# Mutating a helical minibinder against a DUF4325 protein

The target was a DUF4325 domain-containing protein from Gammaproteobacteria, possibly just one domain of it.

Target sequence: MTIEIDIARDFSKKPFGRNELDGKYSGKRFRDEHLLPALTASDDEILTVNLDGVERGFGSSFLEEAFAGLLRQNIGYDTLKNRLRIMTSNRDYESEIWEYIDEQNERDSA

Starting binder, 76 residues: GLLESIDRLDNAIIAFLRDVYVSQQRIADALAAAGADPGAVEEIRRLVRRQHRDMSRLNRRIFRRLRRAARELERQ

In silico complex, binder last:
Amino acid sequence: MTIEIDIARDFSKKPFGRNELDGKYSGKRFRDEHLLPALTASDDEILTVNLDGVERGFGSSFLEEAFAGLLRQNIGYDTLKNRLRIMTSNRDYESEIWEYIDEQNERDSA
Amino acid sequence: GLLESIDRLDNAIIAFLRDVYVSQQRIADALAAAGADPGAVEEIRRLVRRQHRDMSRLNRRIFRRLRRAARELERQ
């Protein structure tokens, strides 16, 4: 079973910023309104997040808040490793996302 | 704090790069509407897309390092 979220289709073609102080379609909002509900509606479904189709790419604050922010909202690291998949034509985004998640997990373990 | 300042600057640069991209594409639109050679207009658009991609990628690399360094200082 796979849940798919398409950021451009389901959230915004112009995602930007960390939270509401930065703009309407922020990383915090994407996390809270899309990622968290998808991860908590089921215990074992794969969540695929499609990054392609946004107009001008992603900023680092958006990616860090949306994805590493899942750990800060008590989604487990093993849950993300087992269930979260990043679908993107730009492998640099996937690498950046997992670097942020890994860094947050290391901070939580210290 | 330092992390907040880094976020503010990163977001400002991203917004500026997006404004540059939009403005350059609007100039290309105006050239096309004025009857400029379609091949020349498309070359301009291709260069605009490349500029935006490359500058955005470099900005991300710089700010990943700035954030990492700032977080390390907070641990001290």
């Amino acid at each position: 079973m796979t849940i798919e979220i398409d950021i451009a289709r389901d959230f915004s073609k112009k995602p930007f910023g960390r939270n509401e102080l930065d703009g309407k379609y922020s990383g915090k909002r994407f996390r809270d309104e899309h990622l968290l509900p998808a991860l908590t509606a089921s215990d074992d479904e794969i969540l695929t997040v499609n990054l392609d189709g946004v107009e001008r790419g992603f900023g680092s604050s958006f990616l860090e808040e949306a994805f590493a922010g899942l750990l800060r909202q008590n989604i487990g690291y093993d849950t993300l490793k087992n269930r979260l998949r990043i679908m993107t034509s730009n492998r640099d985004y996937e690498s950046e996302i997992w670097e942020y998640i890994d860094e947050q997990n290391e901070r939580d373990s210290a | 704090g330092l992390l907040e300042s880094i976020d503010r600057l990163d977001n400002a640069i991203i917004a500026f790069l997006r404004d540059v991209y939009v403005s350059q594409q609007r100039i290309a639109d105006a050239l096309a509407a004025a009857g400029a050679d379609p091949g020349a207009v498309e070359e301009i658009r291709r260069l605009v897309r490349r500029q935006h991609r490359d500058m955005s990628r470099l900005n991300r690399r710089i700010f990943r390092r700035l954030r990492r360094a700032a977080r390390e200082l907070e641990r001290q």

All structures and changes in binding here were computed, not measured.

The binder began with two helices against the target. On helix 1, D7, N11 and I14 met the target's F16, R18, D22, G59 and S61, while the binder's R18 and Y21 lay against target R56. Helix 2 presented arginines to the target's acidic D92, E96, E99 and E103. A script made each variant from the running best, initially this design. Mutations always refer to the binder.

## D10→Y

D10, on helix 1, only grazed target S60 and S61. With D10→Y, predicted binding fell sharply. The variant could not be placed reliably on the target, perhaps because this spot has little room for a ring.

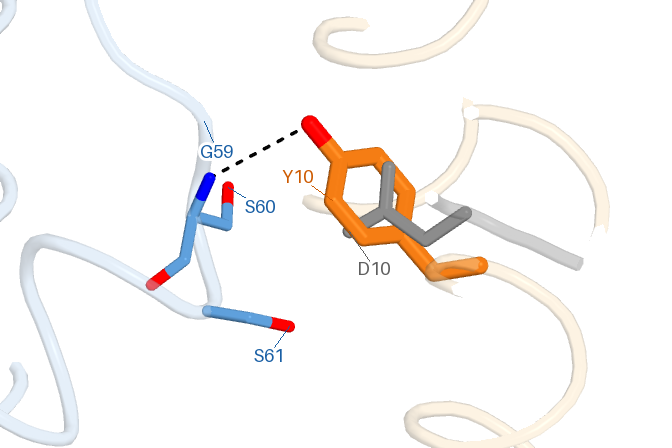
D10→Y near target G59, S60 and S61, with the old side chain gray, the new one orange and target residues blue. Throughout, dashed lines are the polar contacts of just the one model drawn; the text follows the consensus of the predictions, so the two can differ.

## N11→Q

N11 rested on target F16 and hydrogen-bonded to target D22 and S61. N11→Q appeared to impair modelled binding severely, leaving no trustworthy pose. Glutamine keeps the amide but adds a carbon, which may have carried it past its partners.

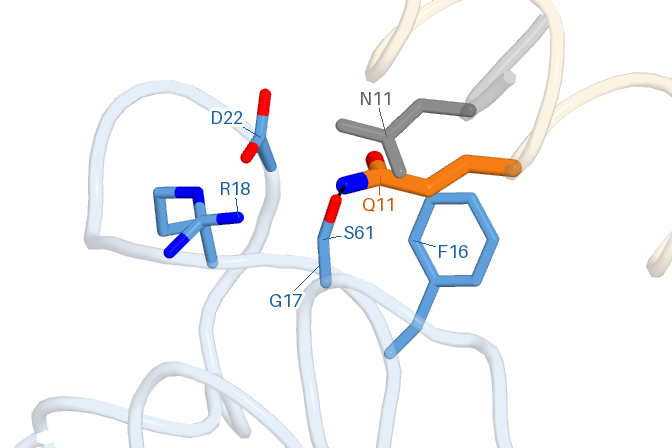
N11→Q with target F16, D22 and S61.

## N11→R and R60→H

This variant changed N11, with its hydrogen bonds, and helix 2's R60, which lay against target Y93 and E96 and formed a salt bridge with the latter. The interface was predicted to bind far worse, and its arrangement was uncertain. Crowding at position 11 or lost reach at position 60 could each be responsible.

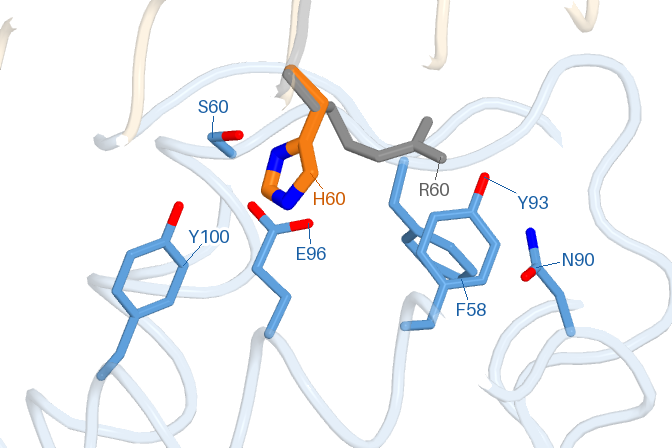
R60→H, laid onto the earlier design's pose, with target Y93, E96 and Y100.

## D7→E

D7, early in helix 1, formed a salt bridge with target R18. Relative to the running best, D7→E left the predicted association about the same and was not kept. Glutamate preserved the bridge and reached target S61, but approached the like-charged target D22, to which N11 lost its hydrogen bond. Gains and losses may have cancelled.

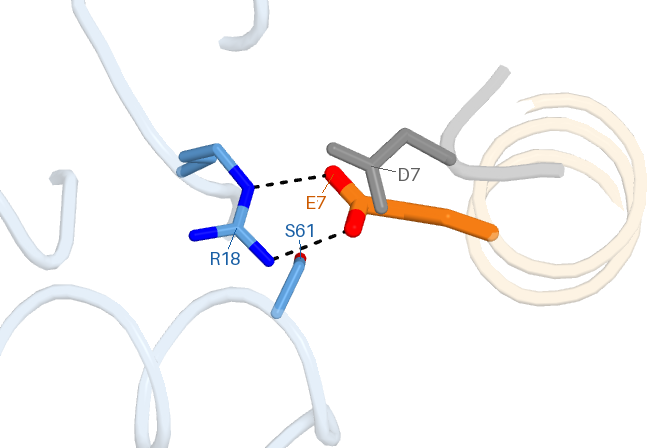
D7→E with target R18 and S61.

## D10→P

Here proline replaced D10, at the fringe of target S60 and S61. Computed binding dropped steeply, and no dependable pose emerged. Proline cannot donate a backbone hydrogen bond, so it may have distorted helix 1 beside N11.

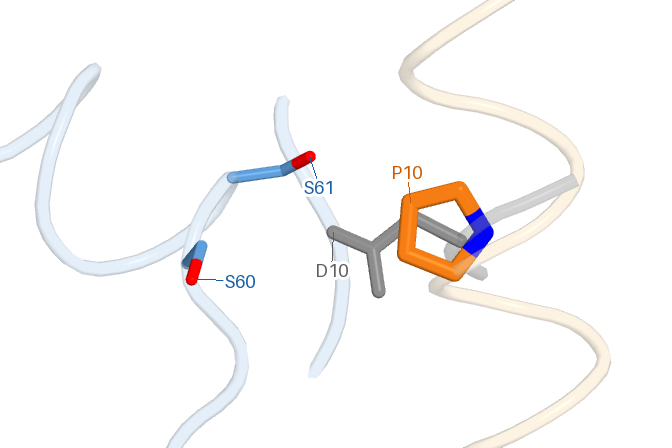
D10→P near target S60 and S61.

## R53→H

R53, on helix 2, had no lasting contact with the target. R53→H appeared to improve predicted binding greatly, and this variant became the running best. Histidine just brushed target N90, while binder R60 gained contact with target G59 and binder R64 a salt bridge to target E103. These modest changes do not readily explain so large a gain.

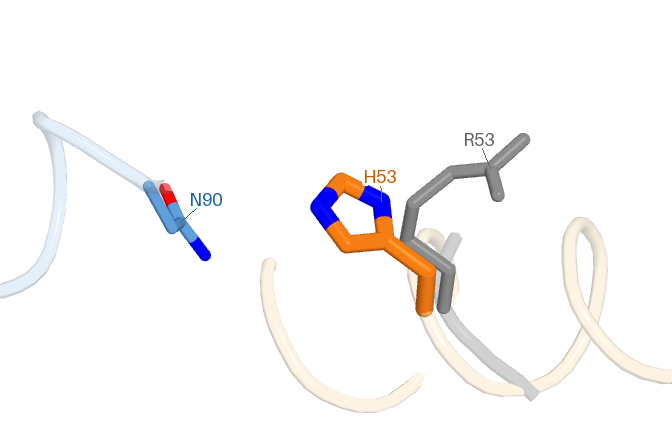
R53→H beside target N90.

## R18→N and R67→D

The binder's R18 lay against target R56 and hydrogen-bonded to the backbone of target P15 and G57; R67, on helix 2, sat near the like-charged target R18. For this variant, the modelled interface bound worse. N18 still touched R56 but lacked the backbone bonds, and D67 found no steady partner. Binder H52 also lost its bond to the R56 backbone. A looser hold on that loop may have contributed, though neither mutation was isolated.

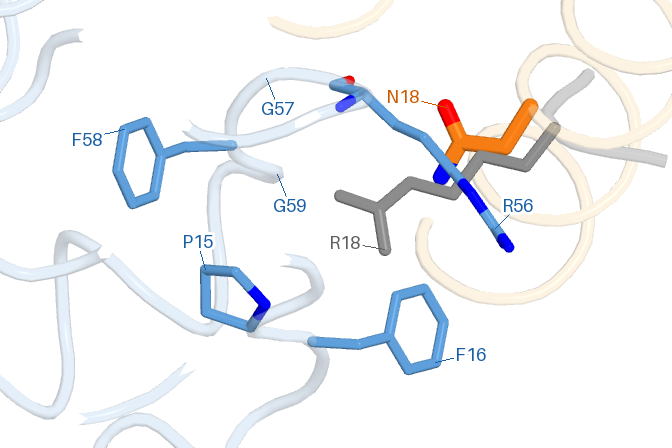
R18→N with target P15, R56 and G57.

## R60→Q and R68→F

R60 contacted target G59, Y93 and E96, bridging to E96, and R68, further along helix 2, bridged to target E103. Relative to the running best, R60→Q with R68→F greatly weakened the predicted association. The pose was unreliable. Removing both charges opposite an acidic surface plausibly hurt, but their separate effects are unknown.

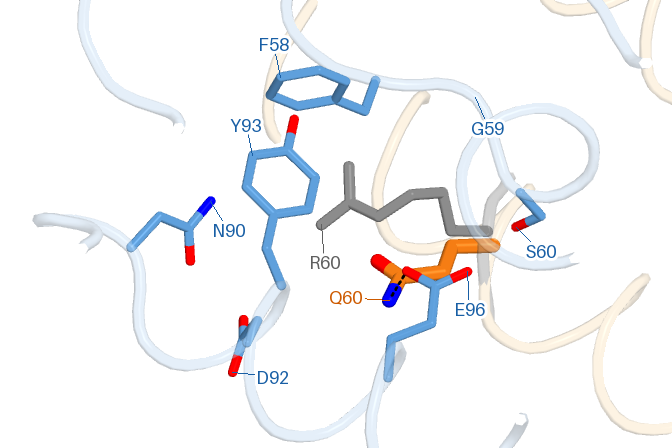
R60→Q with target G59, Y93 and E96.

## N11→Q with H53 present

N11 still met target F16, D22 and S61 when glutamine was tried in the newer background. Predicted binding went far down, again without a credible pose. The repeat suggests that this site needs asparagine's shorter reach.

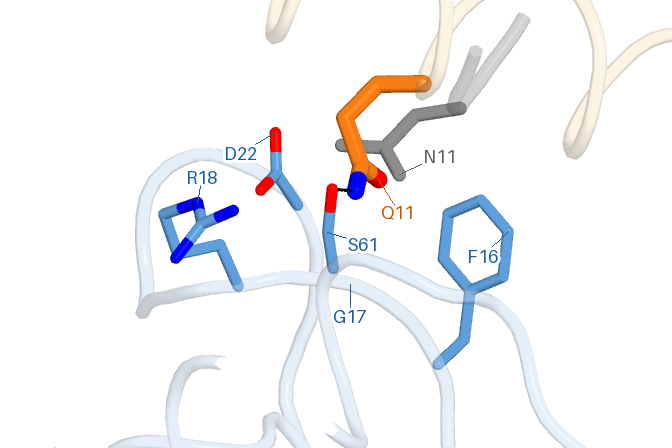
N11→Q with target F16, D22 and S61.

## R18→L and Y21→F

Both residues lay against target R56, with binder R18 also bonding to the target backbone at P15 and G57. The pair appeared to improve computed binding and was carried forward. L18 nestled against target R56 and G57, and F21 only skimmed R56. Binder D19 gained a salt bridge to R56 and H53 a hydrogen bond to target D92, although H52 lost its hold on R56. Leucine may suit the nonpolar stem of that arginine without repelling its charge, but the credit cannot be divided.

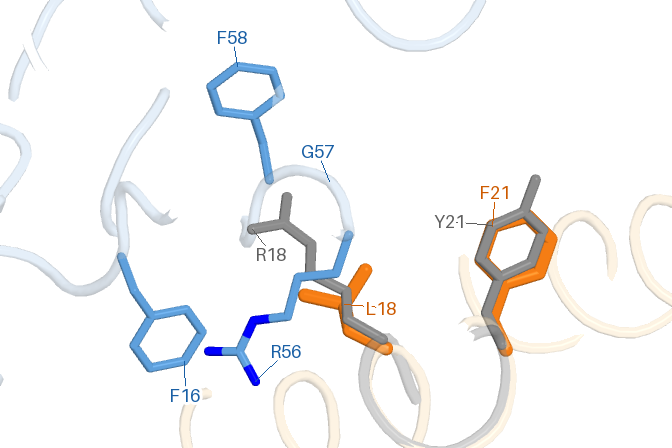
R18→L and Y21→F, with the old binder laid onto the new pose, beside target F16, R56 and G57.

## D7→Q

D7 was still paired with target R18. With D7→Q, the interface was predicted to bind much worse and could not be positioned with confidence. Glutamine is about the size of the tolerated glutamate but neutral, so the negative charge was probably what mattered.

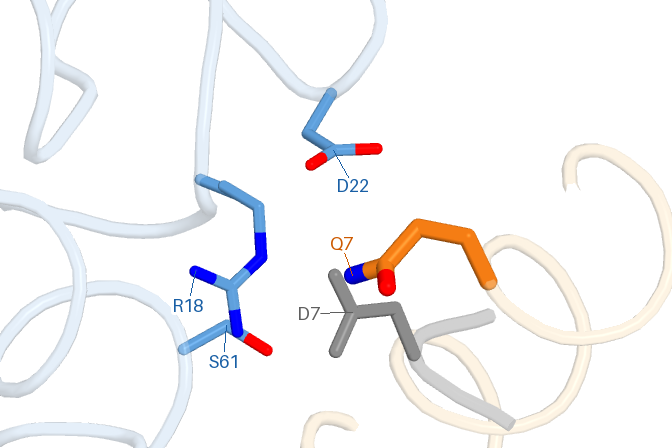
D7→Q with target R18, D22 and S61.

## I14→A and H53→R

I14, on helix 1, covered target F16 and G59, and H53 hydrogen-bonded to target D92. Relative to the running best, I14→A with H53→R weakened the modelled association drastically. A14 scarcely reached its partners, and R53 leaned on D92 without the hydrogen bond. Reversing the earlier gain at position 53 probably cost something, and lost hydrophobic contact may have added to it.

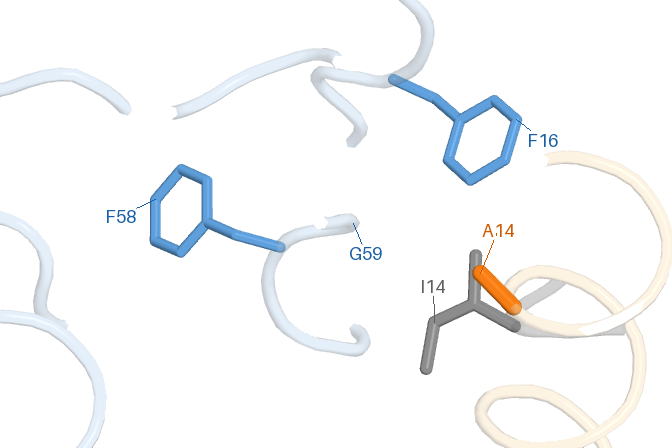
I14→A with target F16, F58 and G59.

## A15→S and R60→M

A15, on helix 1, touched target F16; R60 bonded to the backbone of target D92 and bridged to target E96. With both replaced, predicted binding went up, giving a new running best. S15 kept the F16 contact and added hydrogen bonding to target R56. M60 lay across target D92, Y93 and E96, while binder R64 took up a bridge to E96. Either mutation may have helped. Methionine's long, flexible chain may fill this site better than histidine or glutamine, though each was tested alongside another change.

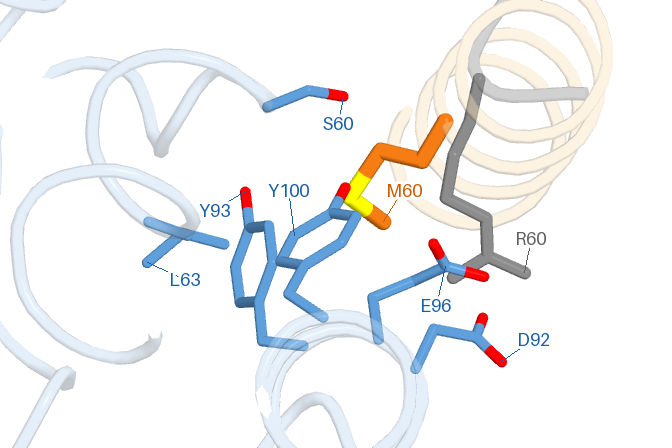
R60→M with target D92, Y93 and E96.

## F21→I and R61→Y

F21 lightly touched target E55 and R56, and binder R61, on helix 2, grazed target E96. These mutations appeared to impair predicted binding. Neither new side chain held a steady contact. Despite new hydrogen bonds elsewhere, I14 left target F16 and G59, and H52 released the R56 backbone, suggesting that changes at the rim had disturbed the center.

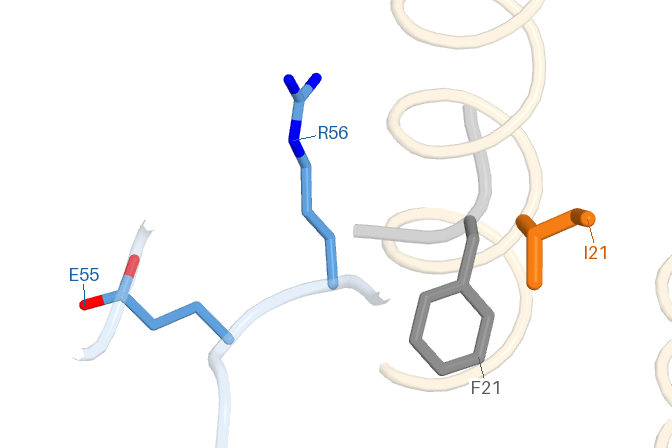
F21→I near target E55 and R56.

## R61→K

Binder R61, marginally in touch with target E96, was next changed alone. The computed interface bound about as before, so the running best stood. Lysine kept the positive charge and the faint contact, which probably made the two interchangeable.

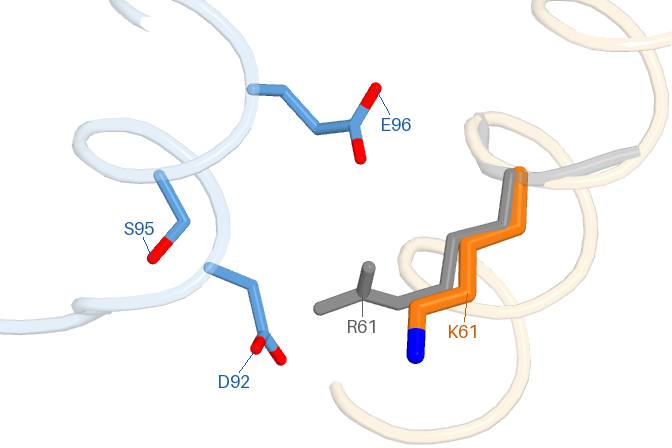
R61→K near target D92, S95 and E96.

## L18→A

L18 sat against target R56 and G57. Relative to the running best, L18→A weakened the predicted association. Alanine touched only R56; binder S15 lost a hydrogen bond to that residue, V22 lost contact with it, and I14 came off target F16. Leucine's bulk seems to have helped seat its neighbors.

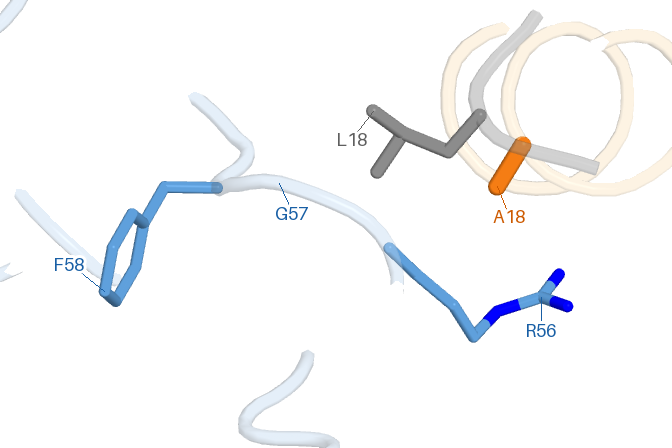
L18→A with target R56, G57 and F58.

## L18→V

Valine was then tried in place of L18, over target R56 and G57. Modelled binding plunged. V18 lost G57, and S15 lost both its F16 contact and its hydrogen bonding to R56. Valine fared worse than the smaller alanine, so size alone is no explanation; branching next to the backbone may fit poorly here and is less favorable in a helix.

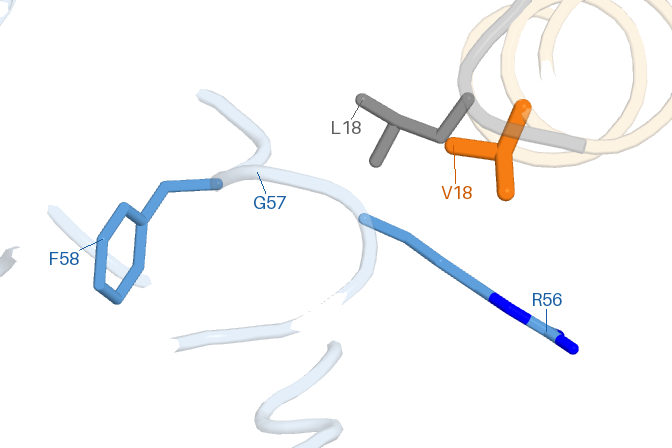
L18→V with target R56, G57 and F58.

## D10→H and R75→V

D10 just reached target S60, and R75, at the end of helix 2, had no stable partner. The pair appeared to damage predicted binding heavily. Neither replacement engaged the target, the binder shifted, and D7 lost its bridge to target R18. The earlier results at position 10 make histidine the likelier cause, though R75→V was never tested alone.

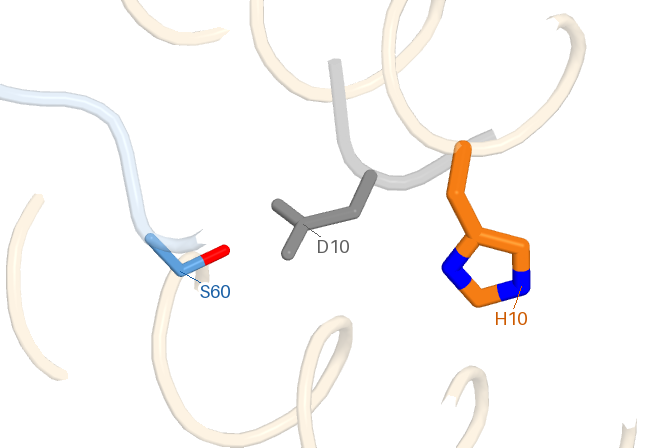
D10→H near target S60.

## The overall best design

The best design carried A15→S, R18→L, Y21→F, R53→H and R60→M. It was predicted to bind far better than the start, with a confidently modelled interface.

Final sequence: GLLESIDRLDNAIISFLLDVFVSQQRIADALAAAGADPGAVEEIRRLVRRQHHDMSRLNMRIFRRLRRAARELERQ

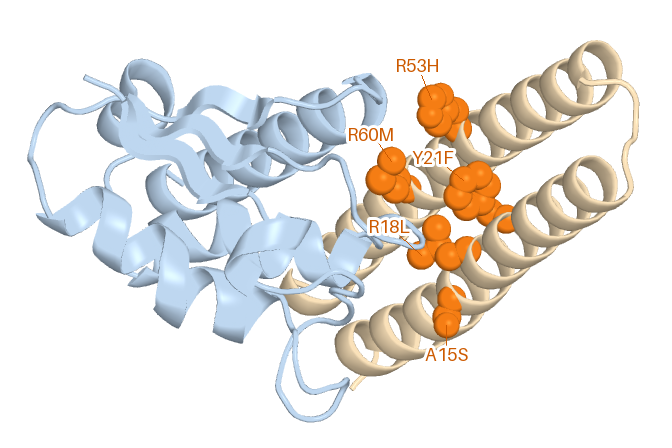
The whole final complex, with the target pale blue, the binder pale orange and side chains that differ from the start as orange spheres.

## What this target wants from a binder

On helix 1, the predictions favor an acid at position 7 for target R18, asparagine at 11 by target F16 and S61, and leucine at 18 against target R56 and G57. With less direct support, they favor a sizeable hydrophobe at 14 over target F16 and G59, and serine at 15 and aspartate at 19 to engage R56.

On helix 2, they favor histidine over arginine at 53, near target N90. The best model also placed H52 at the R56 backbone, methionine at 60 against target Y93, and arginines at 57 and 64 opposite the acidic D92, E96, E99 and E103. Position 61 accepted arginine or lysine.

The predictions argue against neutralizing position 7, lengthening 11, shortening 18, or putting a ring or proline at 10, where aspartate seemed to matter despite its slight contact with the target.